# Reading a nanobody interface on a DUF3768 domain-containing protein

The binder covers a mixed surface on its target, a DUF3768 domain-containing protein. An exposed strand offers backbone hydrogen bonds, neighbouring helices supply a hydrophobic patch, and further strands and loops carry tyrosines and charged side chains, many of them acidic.

Target sequence: MTEDEKKARIAELNDELRTHRSQRNGKIIVTGALIEDIHDGARMARILDAIRDFSDFNEDNDPHGEHDYGRVTVDGEEFMFKFDYYALNEEHLSEHPEDPNATIRVMSVLYASDY

The binder is a 120-residue nanobody with three binding loops, CDR1, CDR2 and CDR3.

Starting sequence: QVQLVESGGGLVQPGGSLRLSCAASGFTFGRFDMTWVRQAPGKGPEWIAVIFFRGSITRTDSTKGRFTISRDNAKNTLYLQMTSLKPEDTALYYCAKDGVIIGGGGRDARGPGTQVTVSS

Backbone model:
Amino acid sequence: MTEDEKKARIAELNDELRTHRSQRNGKIIVTGALIEDIHDGARMARILDAIRDFSDFNEDNDPHGEHDYGRVTVDGEEFMFKFDYYALNEEHLSEHPEDPNATIRVMSVLYASDY
Amino acid sequence: QVQLVESGGGLVQPGGSLRLSCAASGFTFGRFDMTWVRQAPGKGPEWIAVIFFRGSITRTDSTKGRFTISRDNAKNTLYLQMTSLKPEDTALYYCAKDGVIIGGGGRDARGPGTQVTVSS
């Protein structure tokens, strides 16, 4: 698998977790000040829906083509998502982020101002 | 096995200082975001600060700059330096690896916490 093929596969796997909110070995976390707001289910749904619908990947915000970062605006506030890849035991980074059977894929959701 | 153990809490007078420690083991500490959270009885969790593994730090405005997060990757230890402590800072303080899970599998990795009590 070439480096470009690996990047495309990573983007596909990241897009799947982001858009379906479910993936084998995938998880979604909240960090930063947004932790205090996770009980507001309607607002969290609007944030996650905006992240699901994000499609504005380009050379400026996604230079490696992995779809591992983006920003959305919801109710006048800016949020972001980012991806990190861990080994199955979560003790270190994944050696194979293109392999969903060897990787815990983590999408983090937070206020953009907290990053 | 991932473990986080907090220490450094205790009883302190208003205006005092404490340094909380979070000893981490079972993972490559420097490759993970780390977070401090506090929780007072009968209240929801209150986020204090996050230090991202790439180095940036963000902290809550609610402590008005009195608390500083830091990490020592050589010692696998996360710190919270607290100054000018007030009675409203009384809470259980705990550290977390990453953040709070809202979807998918796995367990939050966080410690049992250390109690901070600010009272005259």

Residues are numbered sequentially along each chain, not by an antibody scheme. All structures and outcomes here are computed predictions, untested by experiment. Each trial edits the current lead, initially the starting design, and only an improvement replaces it.

## Trial 1

Q: The binder's Arg54, in CDR2, only grazes target Tyr115. What happens to binding if we go with Arg54Lys?

A: Nothing really; predicted binding is roughly unchanged. The shorter lysine keeps the positive charge and settles against Tyr115, but that contact seems to add little by itself.

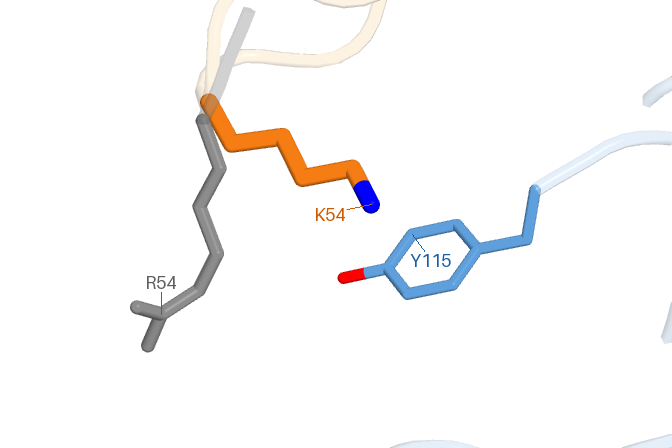
Arg54Lys beside target Tyr115, with the old side chain in gray, the new one in orange and the target in blue. Dashes in these pictures mark polar contacts in a single prediction; the description keeps to bonds found in a majority of the models.

## Trial 2

Q: In CDR2, Phe52 nestles among target Lys82, Leu110, Asp114 and Tyr115. May I ask whether Phe52Met is bad news for binding?

A: Yes, the prediction is bad news. The variant cannot be placed reliably on the target, so its contacts are unknown. Flexible methionine probably fills this site less well than a flat, rigid ring.

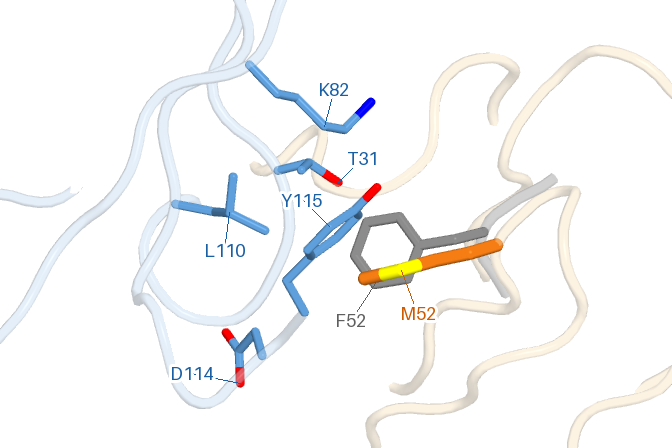
Phe52Met, overlaid on the earlier pose, with target Thr31, Lys82, Leu110, Asp114 and Tyr115.

## Trial 3

Q: CDR2 residues Val50 and Arg54 lightly brush target Thr31 and Tyr115, respectively. Is it true, as my colleague thinks, that Val50Lys + Arg54Met binds more poorly than the current lead?

A: Yes, the prediction sides with your colleague. No dependable pose emerges. Lysine at position 50 may bury a charge without a partner, though the two edits cannot be judged separately.

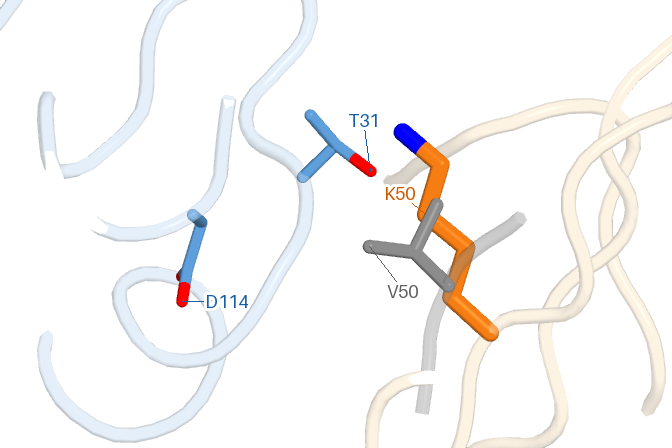
Val50Lys with target Thr31 and Asp114.

## Trial 4

Q: The binder's Phe52 rests against target Lys82, Leu110, Asp114 and Tyr115. Does Phe52Ile raise, lower or preserve binding?

A: It lowers predicted binding and leaves the pose uncertain. Isoleucine and methionine are both hydrophobic and both fall short, suggesting that the shape of phenylalanine matters too.

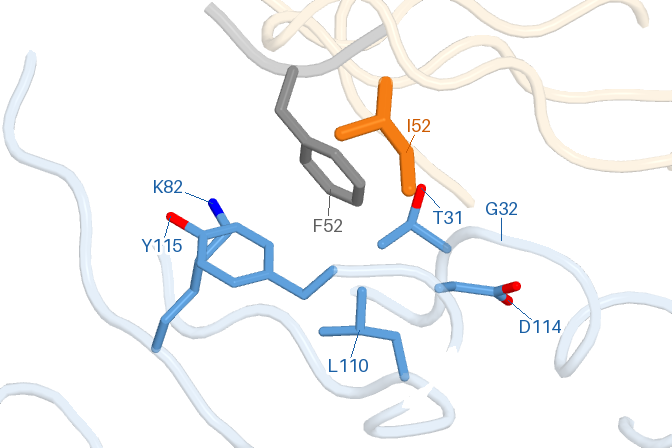
Phe52Ile with target Thr31, Gly32, Lys82, Leu110, Asp114 and Tyr115.

## Trial 5

Q: Lys97 in CDR3 forms a salt bridge with target Glu90. Which bin does Lys97Leu belong in: stronger binder, weaker binder or no change?

A: Weaker binder, by a large predicted margin. There is no trustworthy pose to inspect, but uncharged leucine cannot form the salt bridge, which is the likely cost.

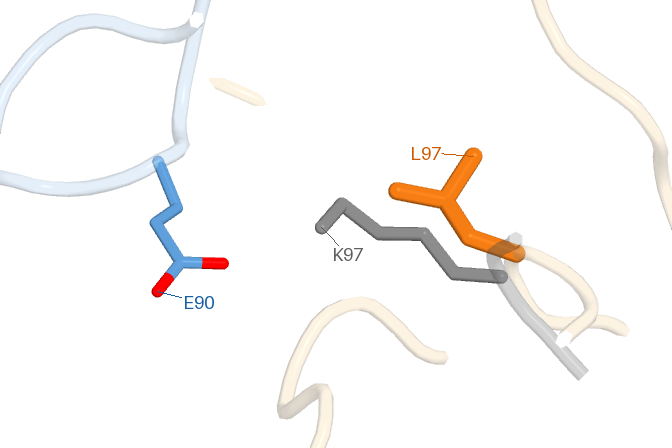
Lys97Leu with target Glu90.

## Trial 6

Q: In CDR1, Phe27 leans on target Glu91, and Phe32 on target Tyr86, Glu91 and His92. What happens to binding with Phe27Arg + Phe32Met?

A: Predicted binding gets weaker, and the binder's placement is unclear. Removing both rings may loosen the packing against this target loop, but either edit could be responsible.

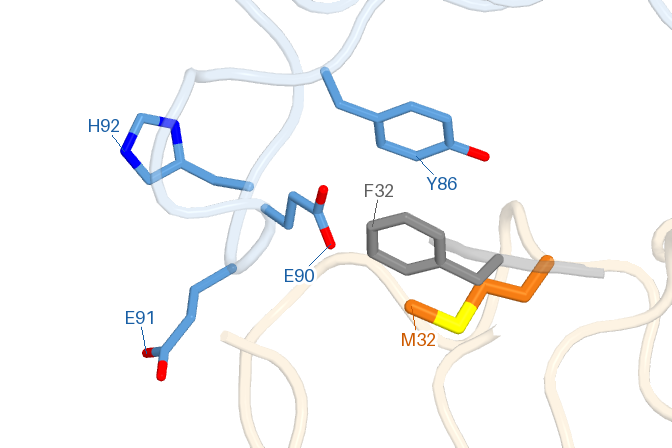
Phe32Met with target Tyr86, Glu90, Glu91 and His92.

## Trial 7

Q: Asp33 in CDR1 forms a salt bridge with target Lys82, close to the like-charged target Asp84. Val100 in CDR3 pairs its backbone with target Val30 and touches target Ile35. Is Asp33Leu + Val100Ile bad news for binding?

A: Yes, it is predicted to be very bad news. The contacts cannot be read with confidence. Losing the salt bridge seems a likelier cause than slightly enlarging valine, although this trial alone cannot tell.

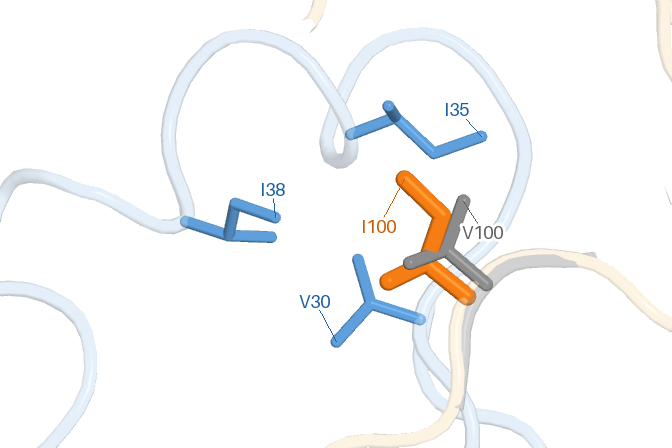
Val100Ile with target Val30, Ile35 and Ile38.

## Trial 8

Q: The binder's Arg54 skims target Tyr115, while its Val100 meets target Val30 and Ile35. My colleague expects Arg54Lys + Val100Ile to bind more poorly than the current lead. Do you agree?

A: No, it is predicted to bind more strongly and becomes the current lead. Lys54 packs against Tyr115, and Ile100 keeps valine's contacts. Elsewhere, binder Thr35 gains a hydrogen bond to target Thr31 and binder Pro45 reaches target Ile35, while binder Phe52 leaves target Lys82.

Since Arg54Lys alone is neutral, the larger Ile100 probably improves the hydrophobic fit, perhaps with help from Lys54. That also points to Asp33Leu as the problem in trial 7.

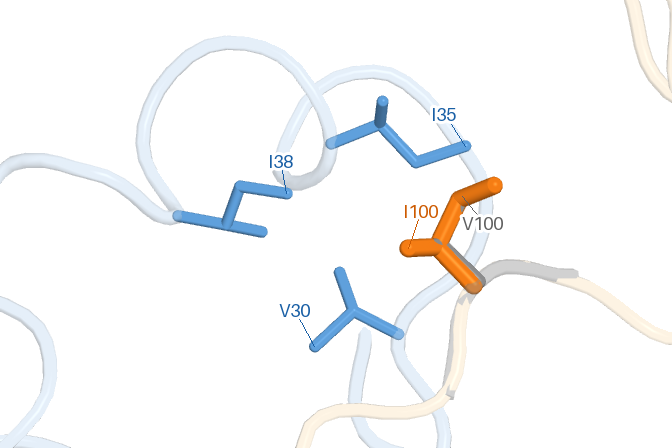
Val100Ile beside target Val30, Ile35 and Ile38.

## Trial 9

Q: Ile102 in CDR3 pairs its backbone with target Ile28 and lies against target Ile28, Val30, Ile38 and Leu48. Does Ile102Leu raise, lower or preserve binding?

A: It preserves predicted binding, so Ile102 stays. Leucine retains the backbone bond and trades target Ile38 for Met44, apparently an even exchange within the hydrophobic patch.

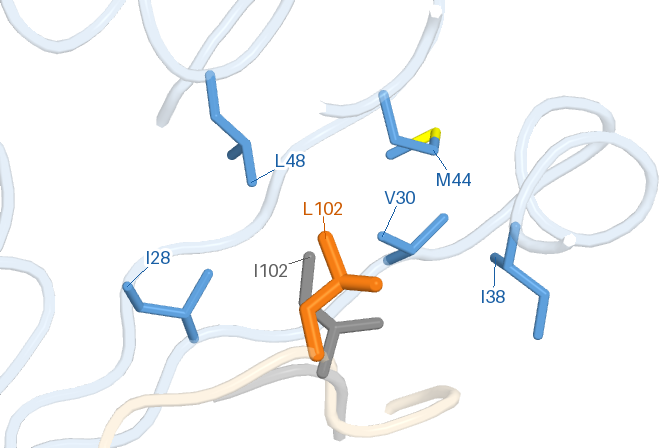
Ile102Leu with target Ile28, Val30, Ile38, Met44 and Leu48.

## Trial 10

Q: The binder's Phe52 now contacts target Leu110, Asp114 and Tyr115. How would you sort Phe52Tyr: stronger binder, weaker binder or no change?

A: A much weaker binder in the prediction, with no convincing pose. Tyrosine adds only a hydroxyl, so the site may lack room or a hydrogen-bond partner for it. Aromatic character alone appears insufficient.

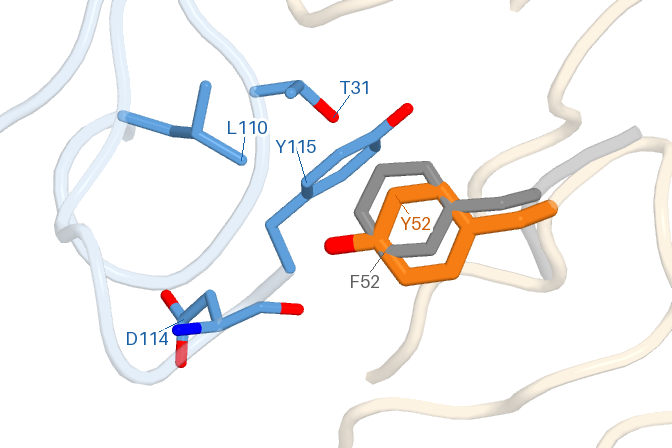
Phe52Tyr, overlaid on the earlier pose, with target Thr31, Leu110, Asp114 and Tyr115.

## Trial 11

Q: Gly104 in CDR3 makes glancing contact with target Arg21, Gly26 and Lys27. What happens to binding if we choose Gly104Asp?

A: Very little is predicted to change, and the edit is set aside. Aspartate finds no lasting partner, while binder Gly103 and Gly105 lose their backbone bonds to target Ile28 and Gly26. The contacts do not explain why this costs so little.

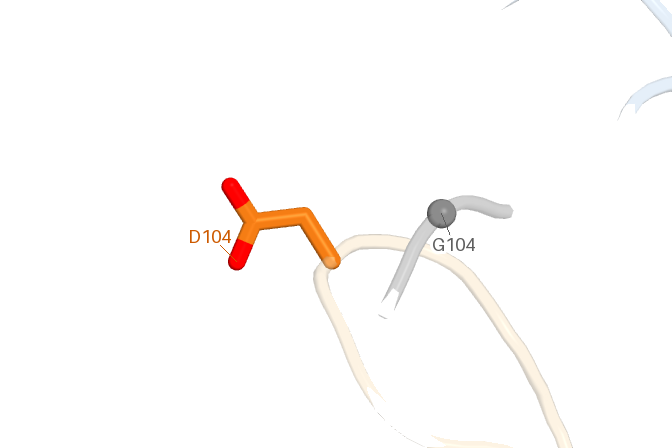
Gly104Asp, with the old binder overlaid on the new pose and no target residue near enough to draw.

## Trial 12

Q: Thr28 in CDR1 hydrogen-bonds to the backbone of target Glu91 through both its backbone and its side chain. Binder Gly104 grazes target Arg21, Gly26 and Lys27. Would Thr28Pro + Gly104Ser be bad news?

A: Yes, predicted binding falls. Pro28 rests on target Glu90 and Glu91 without those hydrogen bonds. Ser104 bonds to the backbone of Gly26 and presses on Lys27, while binder Ile102 loses target Ile38. Proline's inability to donate hydrogen bonds may outweigh the gains, but neither edit is tried alone.

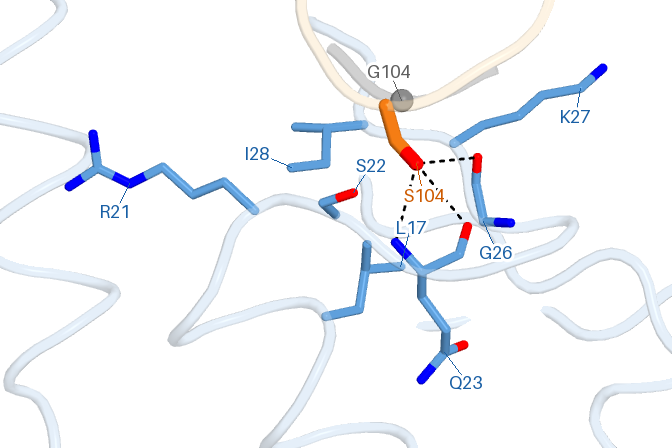
Gly104Ser with nearby target residues, including Arg21, Gly26, Lys27 and Ile28.

## Trial 13

Q: Phe53 in CDR2 has no stable target contact, and binder Ile100 meets target Val30 and Ile35. Is my colleague justified in thinking that Phe53Lys + Ile100Met binds more poorly?

A: No, it is predicted to bind far more strongly, and both edits enter the current lead. Lys53 forms a salt bridge with target Asp84. Met100 keeps the backbone bond to Val30 and reaches target Ile38 as well as Ile35. Charge pairing and longer hydrophobic reach may both help, in unknown shares.

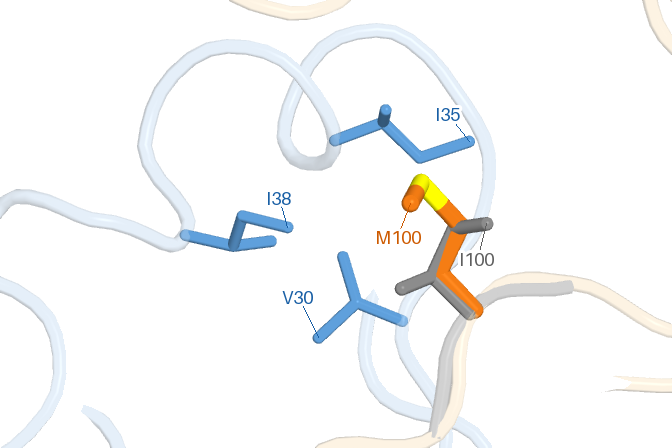
Ile100Met with target Val30, Ile35 and Ile38.

## Trial 14

Q: The binder's Phe27 lies against target Glu91. Does Phe27Lys raise, lower or preserve binding?

A: It raises predicted binding and joins the current lead. The lysine only brushes Glu91, and binder Thr28 loses its backbone-to-backbone bond there. Meanwhile, binder Lys53 and Asp98 gain packing against target Asp84 and Ile29, respectively. A positive charge may suit this acidic loop, although no new salt bridge appears.

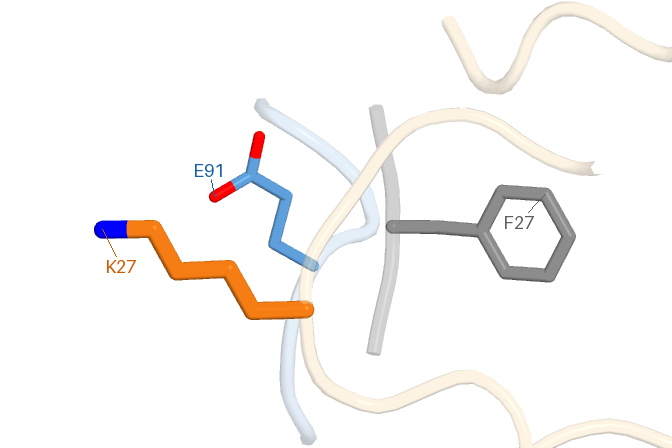
Phe27Lys near target Glu91, with the old binder overlaid on the new pose.

## Trial 15

Q: Binder Lys54 rests on target Tyr115, while binder Met100 bonds to target Val30 and covers Ile35 and Ile38. Where does Lys54Val + Met100Trp go: stronger binder, weaker binder or no change?

A: Weaker binder, as modelled. Both positions keep their partners, and binder Arg31 gains contact with target Leu93, so the contacts do not explain the drop. Tryptophan's bulk or the lost positive charge could contribute.

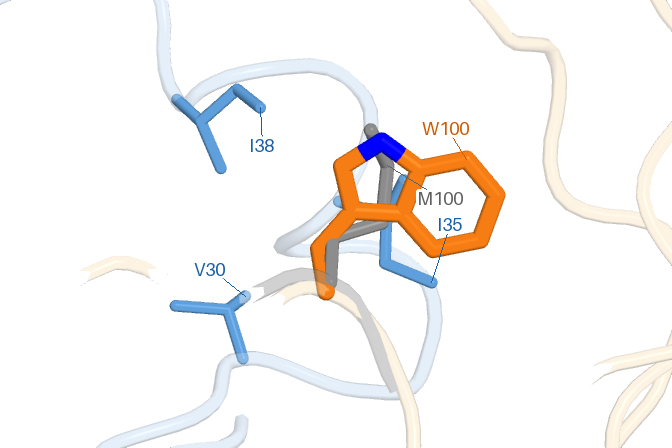
Met100Trp with target Val30, Ile35 and Ile38.

## Trial 16

Q: Binder Lys97 sits near target Lys27 and forms a closely packed salt bridge with target Glu90. Binder Gly104 skims target Arg21, Gly26, Lys27 and Ile28. What happens with Lys97Asn + Gly104Leu?

A: Predicted binding gets much weaker. Asn97 has no steady partner, Leu104 just reaches target Gln23, and binder Gly103 and Gly105 lose their backbone bonds. Those bonds also vanish in trial 11 at little cost, so the missing salt bridge is the likelier cause, consistent with trial 5.

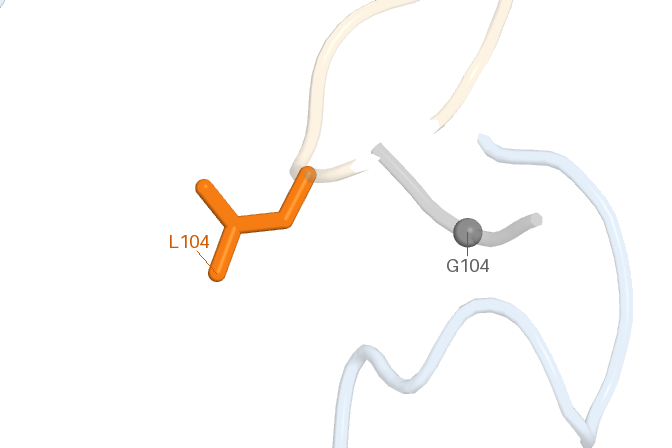
Gly104Leu, with the old binder overlaid on the new pose and no target residue near enough to draw.

## What this target wants from a binder

The best design comes from trial 14. It carries Phe27Lys + Phe53Lys + Arg54Lys + Val100Met and is predicted to bind far better than the start.

Final sequence: QVQLVESGGGLVQPGGSLRLSCAASGKTFGRFDMTWVRQAPGKGPEWIAVIFKKGSITRTDSTKGRFTISRDNAKNTLYLQMTSLKPEDTALYYCAKDGMIIGGGGRDARGPGTQVTVSS

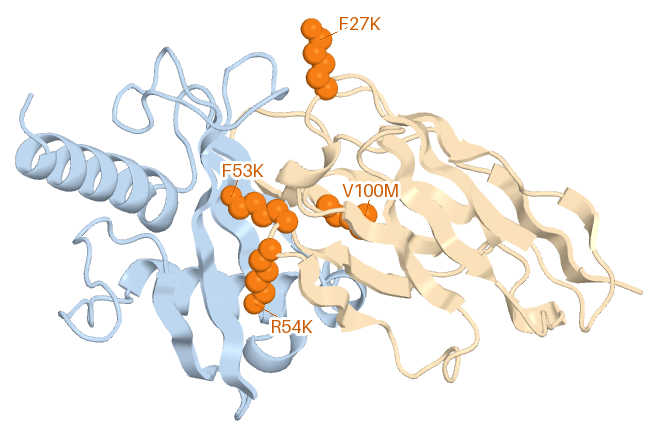
The final complex, with the target in pale blue, the binder in pale orange and side chains that differ from the start as orange spheres.

The predictions favor a CDR3 that pairs its backbone with the target strand at Ile28 and Val30 while laying hydrophobic side chains on the adjoining patch. Binder position 102 accepts isoleucine or leucine. At position 100, the best design uses methionine to reach target Ile35 and Ile38. Framework residues Val37, Pro45 and Trp47 also gather around target Ile35.

They also favor matched charges: binder Lys97 with target Glu90, binder Asp33 with target Lys82, and binder Lys53 with target Asp84. The evidence is most direct for Lys97, since the other two change only in paired edits. Lysine also outperforms phenylalanine at binder position 27, near the acidic loop.

The clearest things to avoid, on these predictions, are removing the charge of binder Lys97 and replacing binder Phe52, where methionine, isoleucine and especially tyrosine fall short. Paired edits give more tentative warnings against leucine at binder position 33, proline at 28, methionine at 32, lysine at 50 and tryptophan at 100.